User: I'm looking at an 80-residue minibinder designed against a DUF86 domain-containing protein from Bacteroidota.

Target: MQRKLLKYILDIESVIEEIESIKKKTQNDFNLFSEDIIFQRAVERDLEIIGEAIRKMIEINPEIQITASKNIIGLRNIISHAYDSVEPEMLWGIIQKNIPVLADEIRKLKAG

Starting binder: QSMPEQIKEITEEAKELLKQGMKTVAFGYGMQQVKRRFRKNLTMDPYKEYIRLALEEGMLDEEDVEDVLELARATVKRAQ

Predicted starting complex, target first:
């Protein structure tokens, strides 16, 4: 596996661990997540990092299968468009539905 | 423009994202647009209408409905 590709895989793993820590600190409760802008900003930044890493990985190997790529890269485009207005509900949907799938796919890529 | 017509427009915008394979973002976009367009007097009614259409259009799975209704209720409560 290319050294650059492994770097992005490891970066994504690290950021996913931060997102899981945030889920734990908010007791996996949307109300607690939505009340604390610091958690929301952290997740926004984490998803931007993941989206950029995925984009770079696809540039290296366009045949990479990451199911969540369209949602996470698409979120970056919406953030850029709606600069100050990504709502906590959207962030929550991504970390609940897409991040677990991404974590599984990244684990498989690392092993293969 | 009536609430049902506004929700239909929001749903059609979300469907364009769904066509691009962005199911989670598509649904979330619509929820965000409901919040924004009805912000002056936010209630559950526009959320329930959007959720109904999102189910019909395949942007939302039946098993997730109660979770997203709870999200909507939390959002409405914070707006008050």
């Amino acid at each position: 596996m290319q050294r650059k590709l492994l770097k992005y895989i490891l970066d994504i793993e690290s950021v996913i661990e931060e997102i899981e820590s945030i889920k734990k600190k908010t007791q996996n409760d949307f109300n607690l997540f939505s009340e604390d802008i610091i958690f929301q900003r952290a997740v926004e930044r984490d998803l931007e990092i993941i989206g950029e890493a995925i984009r770079k990985m696809i540039e290296i190997n366009p045949e990479i299968q990451i199911t969540a790529s369209k949602n996470i890269i698409g979120l970056r485009n919406i953030i850029s468009h709606a600069y100050d207005s990504v709502e906590p509900e959207m962030l929550w949907g991504i970390i609940q539905k897409n991040i677990p799938v991404l974590a599984d796919e990244i684990r498989k890529l690392k092993a293969g | 423009q009536s609430m049902p017509e506004q929700i239909k427009e929001i749903t059609e915008e979300a469907k364009e994202l769904l066509k691009q394979g962005m199911k989670t973002v598509a649904f979330g976009y619509g929820m965000q647009q409901v919040k924004r367009r009805f912000r002056k007097n936010l209630t559950m009614d526009p959320y329930k209408e959007y959720i109904r259409l999102a189910l019909e259009e395949g942007m939302l799975d039946e098993e997730d409905v109660e979770d997203v209704l709870e999200l909507a209720r939390a959002t409405v409560k914070r707006a008050q």

How does it sit?

Model: Every structure and outcome here is computed, not measured. The binder docks mainly through helices 2 and 4. On helix 2, residues 23 to 25 make backbone hydrogen bonds to target Asn71, while Lys35 pairs with target Glu87 and Glu89. On helix 4, Leu71 and Ala74 rest against target Phe30, and Asp64 pairs with target Lys97. This design is the first incumbent, the best so far, on which candidates are built and against which they are judged.

User: Tell me whether V25M+K35R affects binding.

Model: It seems to: predicted binding weakens sharply. Binder Val25 nestles against target Asn71 and Leu75, and binder Lys35 bridges two glutamates. The candidate has no reliable pose, so contacts cannot show which mutation is responsible.

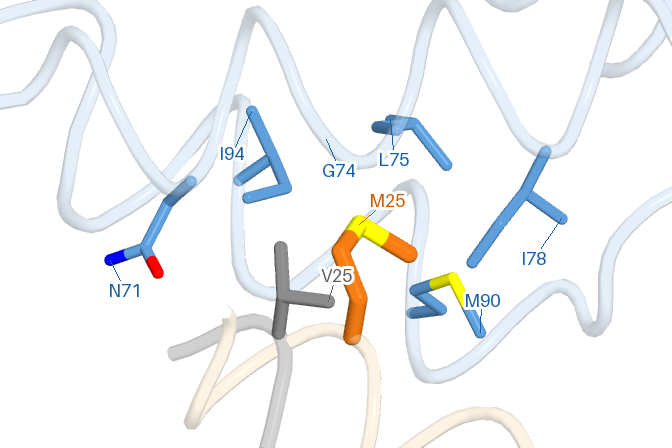
V25M near target Asn71, Leu75 and Ile78, with the old side chain gray, the new one orange and target residues blue. Here and below, any dashes link polar atoms that lie close in one sampled model; some don't hold up in repeat predictions, and the text doesn't count them.

User: Assume L69E is introduced. Is binding predicted to drop?

Model: No, it's predicted to stay level. Neither leucine nor glutamate at this helix 4 position keeps a contact with the target. The incumbent stays.

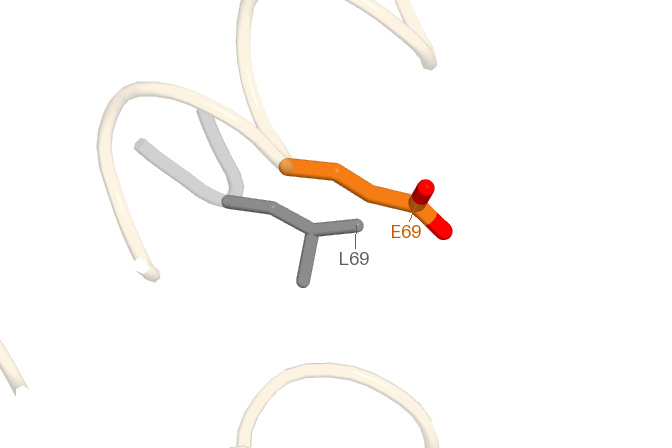
L69E, with no target residue close enough to draw.

User: In what direction, if any, would G28F move binding?

Model: Upward, by prediction. Binder Gly28, on helix 2, only grazes target Met90, whereas phenylalanine lies against target Glu89, Met90 and Gly93. The ring probably fills space that glycine leaves empty. Binder Arg36 also gains a salt bridge to target Asp84. This candidate becomes the incumbent.

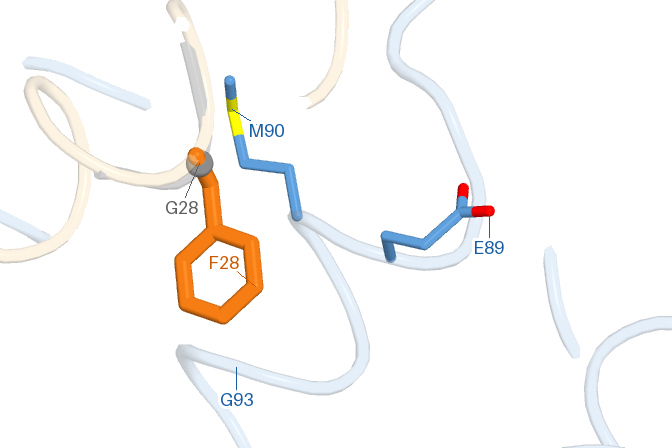
G28F beside target Glu89, Met90 and Gly93.

User: I only have budget for improvements. Does K35H+R78F qualify?

Model: It doesn't; predicted binding goes down. Binder His35 hydrogen-bonds to target Glu89 but lacks lysine's salt bridges. On helix 4, position 78 leaves target Ser34 for a patch including Phe30, Trp92 and Gln96. The binder also docks differently, so neither mutation can be blamed alone.

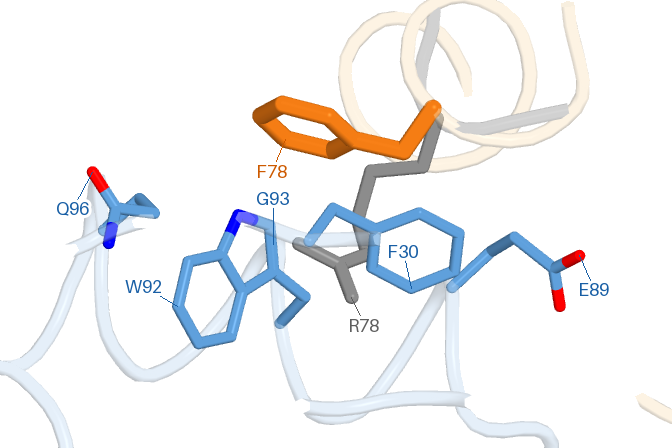
R78F near target Phe30, Trp92 and Gln96, with the old binder laid onto the new pose.

User: Is the K15L+M22L version a better binder than the incumbent?

Model: No, it's predicted to be poorer. Binder position 15, on helix 1, has no lasting target contact either way. In the binder's loop, Leu22 meets target Lys70 and Gly74 just as methionine does, and binder Thr24 gains contact with target Asn71. These contacts don't explain the loss.

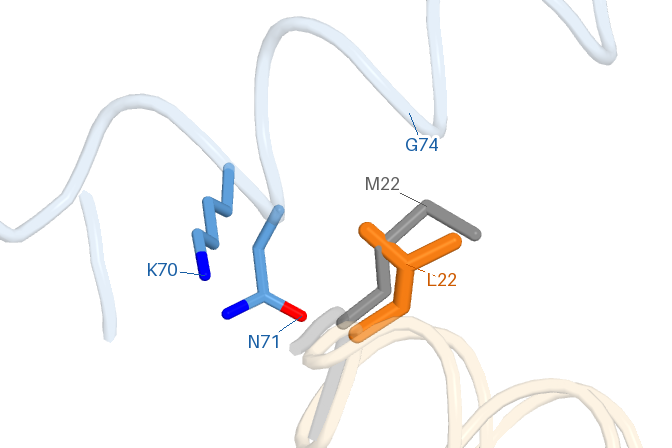
M22L beside target Lys70, Asn71 and Gly74.

User: Does K23Q+R78K weaken or strengthen the grip?

Model: It strengthens the modelled grip. Binder Gln23 keeps the backbone hydrogen bond to target Asn71. Binder Lys78 only brushes target Ser34 and Glu35, where arginine rests against Ser34. Nothing there accounts for the gain or singles out either mutation, but both enter the incumbent.

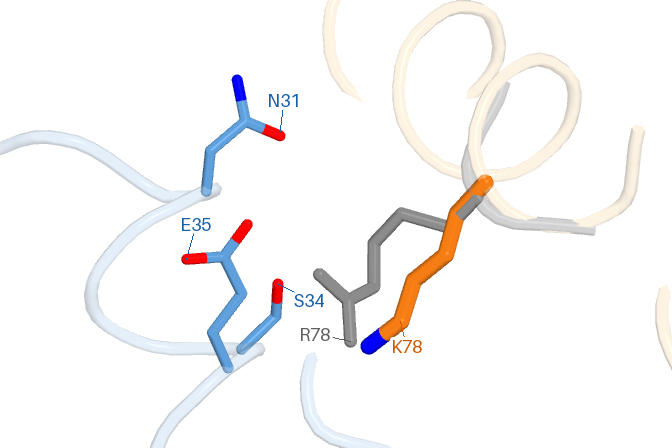
R78K near target Asn31, Ser34 and Glu35.

User: Tell me whether T43S affects binding.

Model: It doesn't appear to in the predictions. This binder loop position has no persistent target contact as threonine or serine, and the mutation isn't kept.

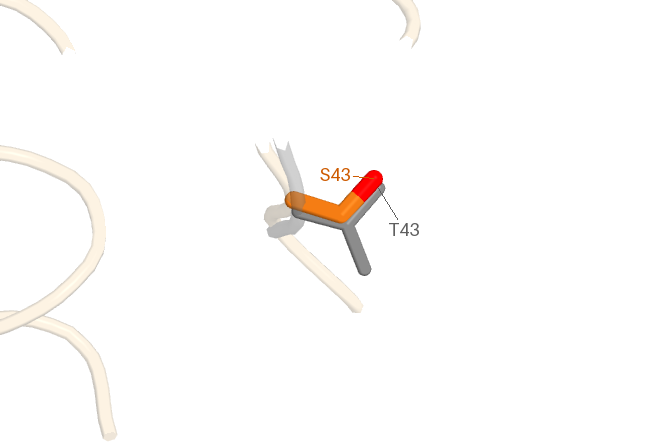
T43S, with no target residue within drawing range.

User: With V25Q, is binding predicted to drop?

Model: Yes, it's predicted to drop steeply. Binder Val25 touches target Asn71 and Ile78. Glutamine keeps those contacts, reaches target Leu75 and adds a hydrogen bond to Asn71's backbone. Extra contacts needn't help: partly burying a longer, polar side chain beside hydrophobic residues may cost more than the bond repays.

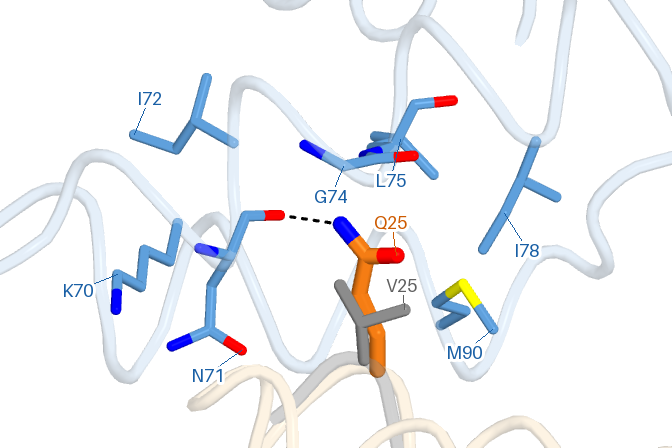
V25Q among target Asn71, Leu75 and Ile78.

User: Which way, if any, would T24R+L71F+A74I move binding?

Model: Far downward, as computed. Binder Arg24 keeps threonine's hydrogen bonds but trades packing against target Asn98 for Lys97, bringing like charges together. Binder Phe71 adds target Glu89 to its neighbours, and binder Ile74 presses more fully against target Phe30 and Asn31. Binder Lys35 loses its salt bridge to target Glu89. Crowding or repulsion is plausible, but the mutations' effects can't be separated.

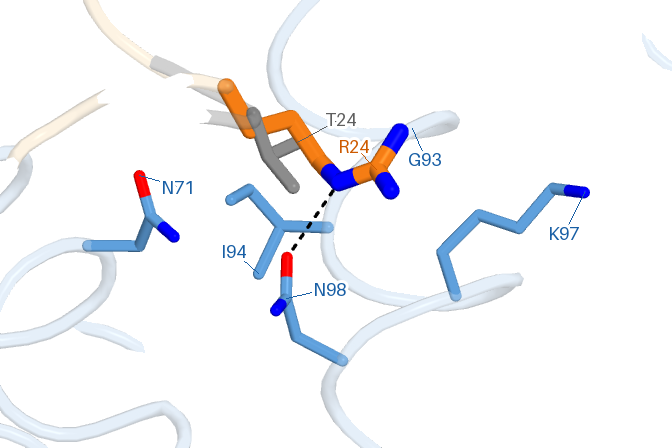
T24R near target Ile94, Lys97 and Asn98.

User: Does F28N qualify for my budget?

Model: It doesn't; expected binding falls a long way. Binder Asn28 still touches target Met90 but loses the ring's contacts with Glu89 and Gly93. A small polar amide probably covers this patch poorly.

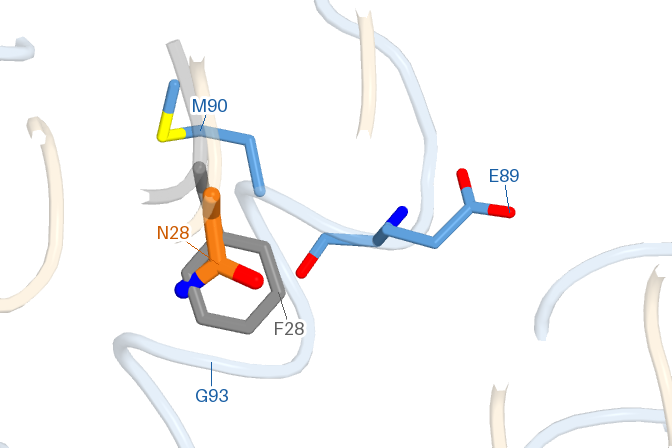
F28N facing target Glu89, Met90 and Gly93.

User: Is V25A+R36M better than the incumbent?

Model: No, it's a far poorer binder by prediction. Binder Ala25 keeps the backbone bond but no longer packs against target Asn71 and Ile78. Binder Met36 gives up arginine's salt bridges to target Asp84 and Glu87 and its hydrogen bond to Ser85's backbone. Binder Gln32 also loses its bond to target Glu87's backbone. Either mutation could be costly.

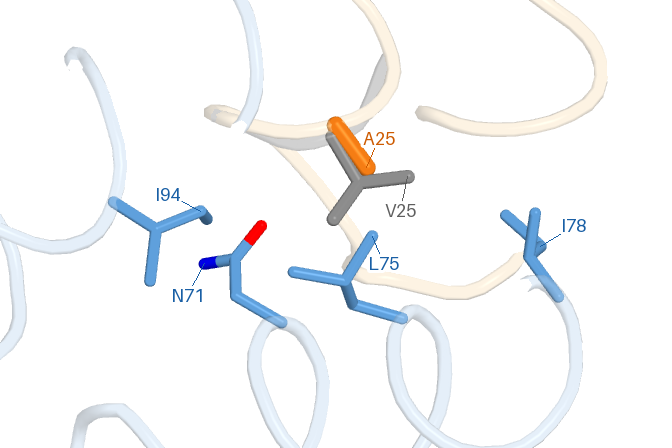
V25A near target Asn71, Leu75 and Ile78.

User: Does L17W weaken or strengthen the grip?

Model: It weakens the predicted grip. On binder helix 1, both side chains touch target Ile78. Binder Thr24 gains packing against target Asn71, while binder Arg36 loses packing against target Asp84. The bulky ring may nudge the interface, though the cause is unclear.

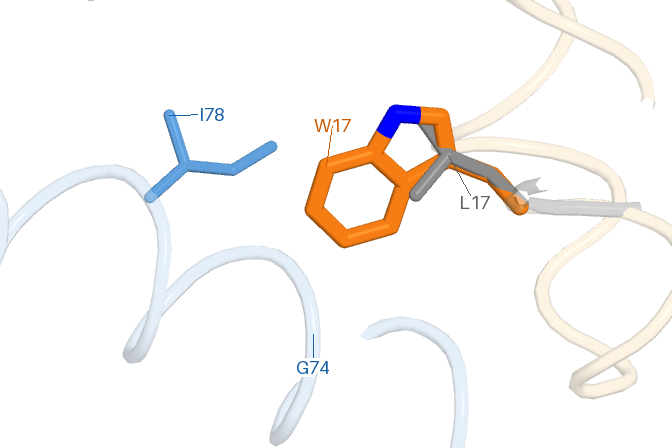
L17W beside target Gly74 and Ile78.

User: Tell me whether K35A affects binding.

Model: It seems to: computed binding weakens. Alanine removes binder Lys35's salt bridges to target Glu87 and Glu89 and offers nothing in their place. As a lone mutation, it suggests that this charge pairing matters.

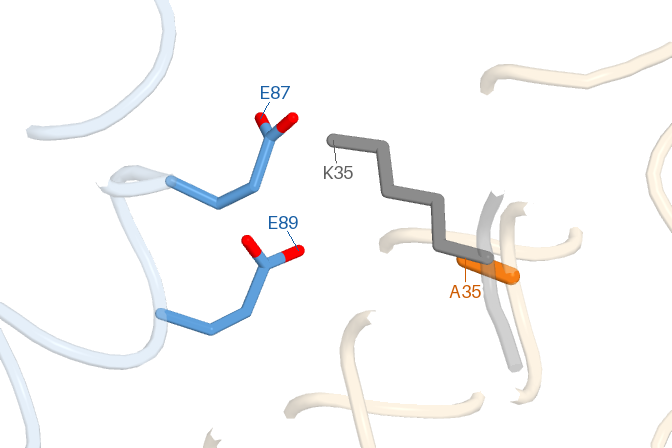
K35A opposite target Glu87 and Glu89.

User: Assume F28M is introduced. Does binding drop?

Model: Yes, it's predicted to drop. Binder Met28 touches target Glu89, Met90 and Gly93, as phenylalanine does, so the contacts alone don't explain it. A flexible chain may pay more to settle into place.

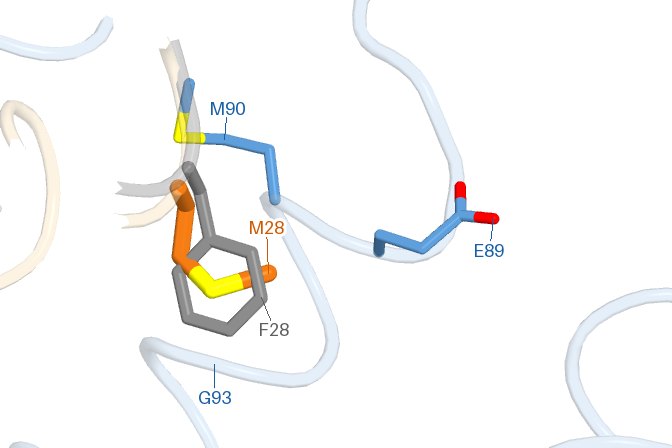
F28M against target Glu89, Met90 and Gly93.

User: In what direction, if any, would M22G+F28Y+T75S move binding?

Model: Downward, in the model. Binder Gly22 loses most of methionine's packing against target Lys70, Asn71 and Gly74. Binder Tyr28 keeps the ring's contacts, and binder Ser75 keeps the hydrogen bond to target Glu89. The lost loop packing is a possible cause, but it isn't isolated.

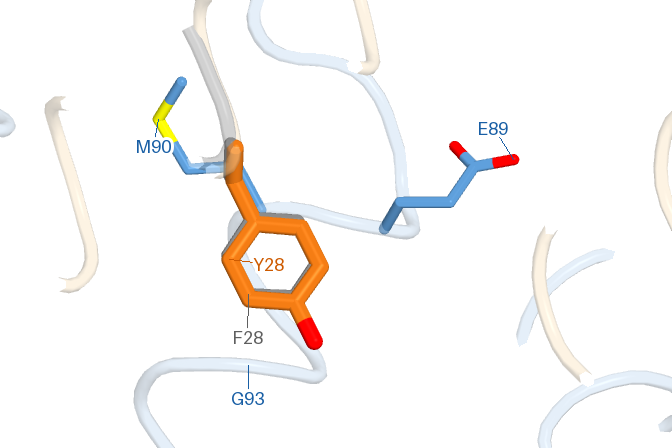
F28Y alongside target Glu89, Met90 and Gly93.

User: Does F28L+Y29L+K78R qualify for my budget?

Model: It qualifies; predicted binding goes up. Binder Leu28 covers target Met90 and Gly93, exchanging Glu89 for Ile94. Binder Leu29 settles against target Met90, which tyrosine only skims. The restored binder Arg78 hydrogen-bonds to target Ser34 and pairs with Glu35, both of which lysine hardly reaches. Elsewhere, binder Thr24 and Thr75 gain packing against target Lys97 and Glu89 respectively, while binder Arg36 loses it against target Asp84. Hydrophobic fit and the salt bridge may both help, and all three mutations enter the incumbent.

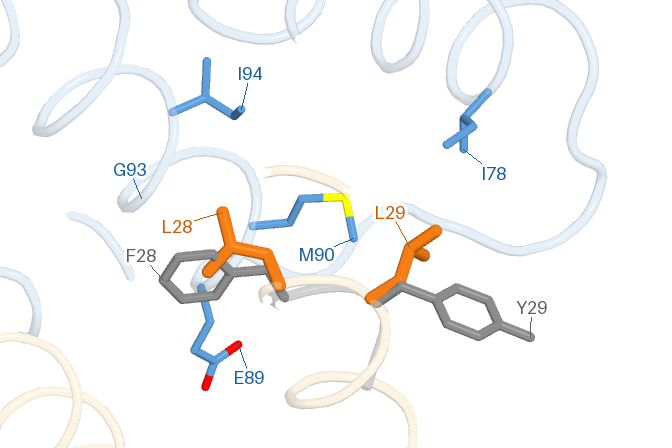
F28L+Y29L near target Ile78, Met90, Gly93 and Ile94.

User: Which design is best overall?

Model: That incumbent, which differs from the start by K23Q+G28L+Y29L. It is predicted to bind far better than the start, with a confidently modelled interface.

Final binder: QSMPEQIKEITEEAKELLKQGMQTVAFLLGMQQVKRRFRKNLTMDPYKEYIRLALEEGMLDEEDVEDVLELARATVKRAQ

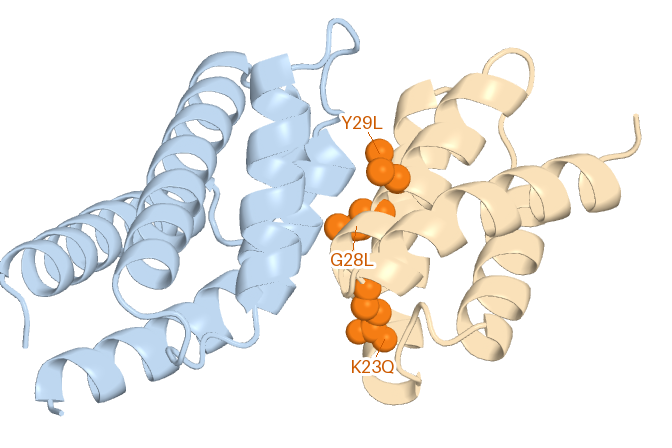
The final complex, with the target pale blue, the binder pale orange and side chains that differ from the start as orange spheres.

User: What does this target want from a binder?

Model: The predictions favor a hydrophobic centre on helix 2, flanked by polar anchors. Binder position 25 suits valine, beside the backbone bonds to target Asn71. Position 28 wants a hydrophobic side chain over target Met90 and Gly93: phenylalanine beats glycine, methionine and asparagine, and leucine appears in the best design together with binder Leu29 and Arg78.

They also favor keeping binder Lys35 and Arg36 against the target's acidic stretch around Glu87 and Glu89. The best design retains binder Met22 against target Lys70 and Gly74, binder Thr24 by target Ile94, binder Leu71 and Ala74 over target Phe30, and acidic residues facing target Lys97.

They argue against glutamine at binder position 25, asparagine at 28, tryptophan at 17, removing the charge at 35, and enlarging 24, 71 and 74 together. The mutations tried at binder positions 43 and 69, away from the interface, leave predicted binding about level.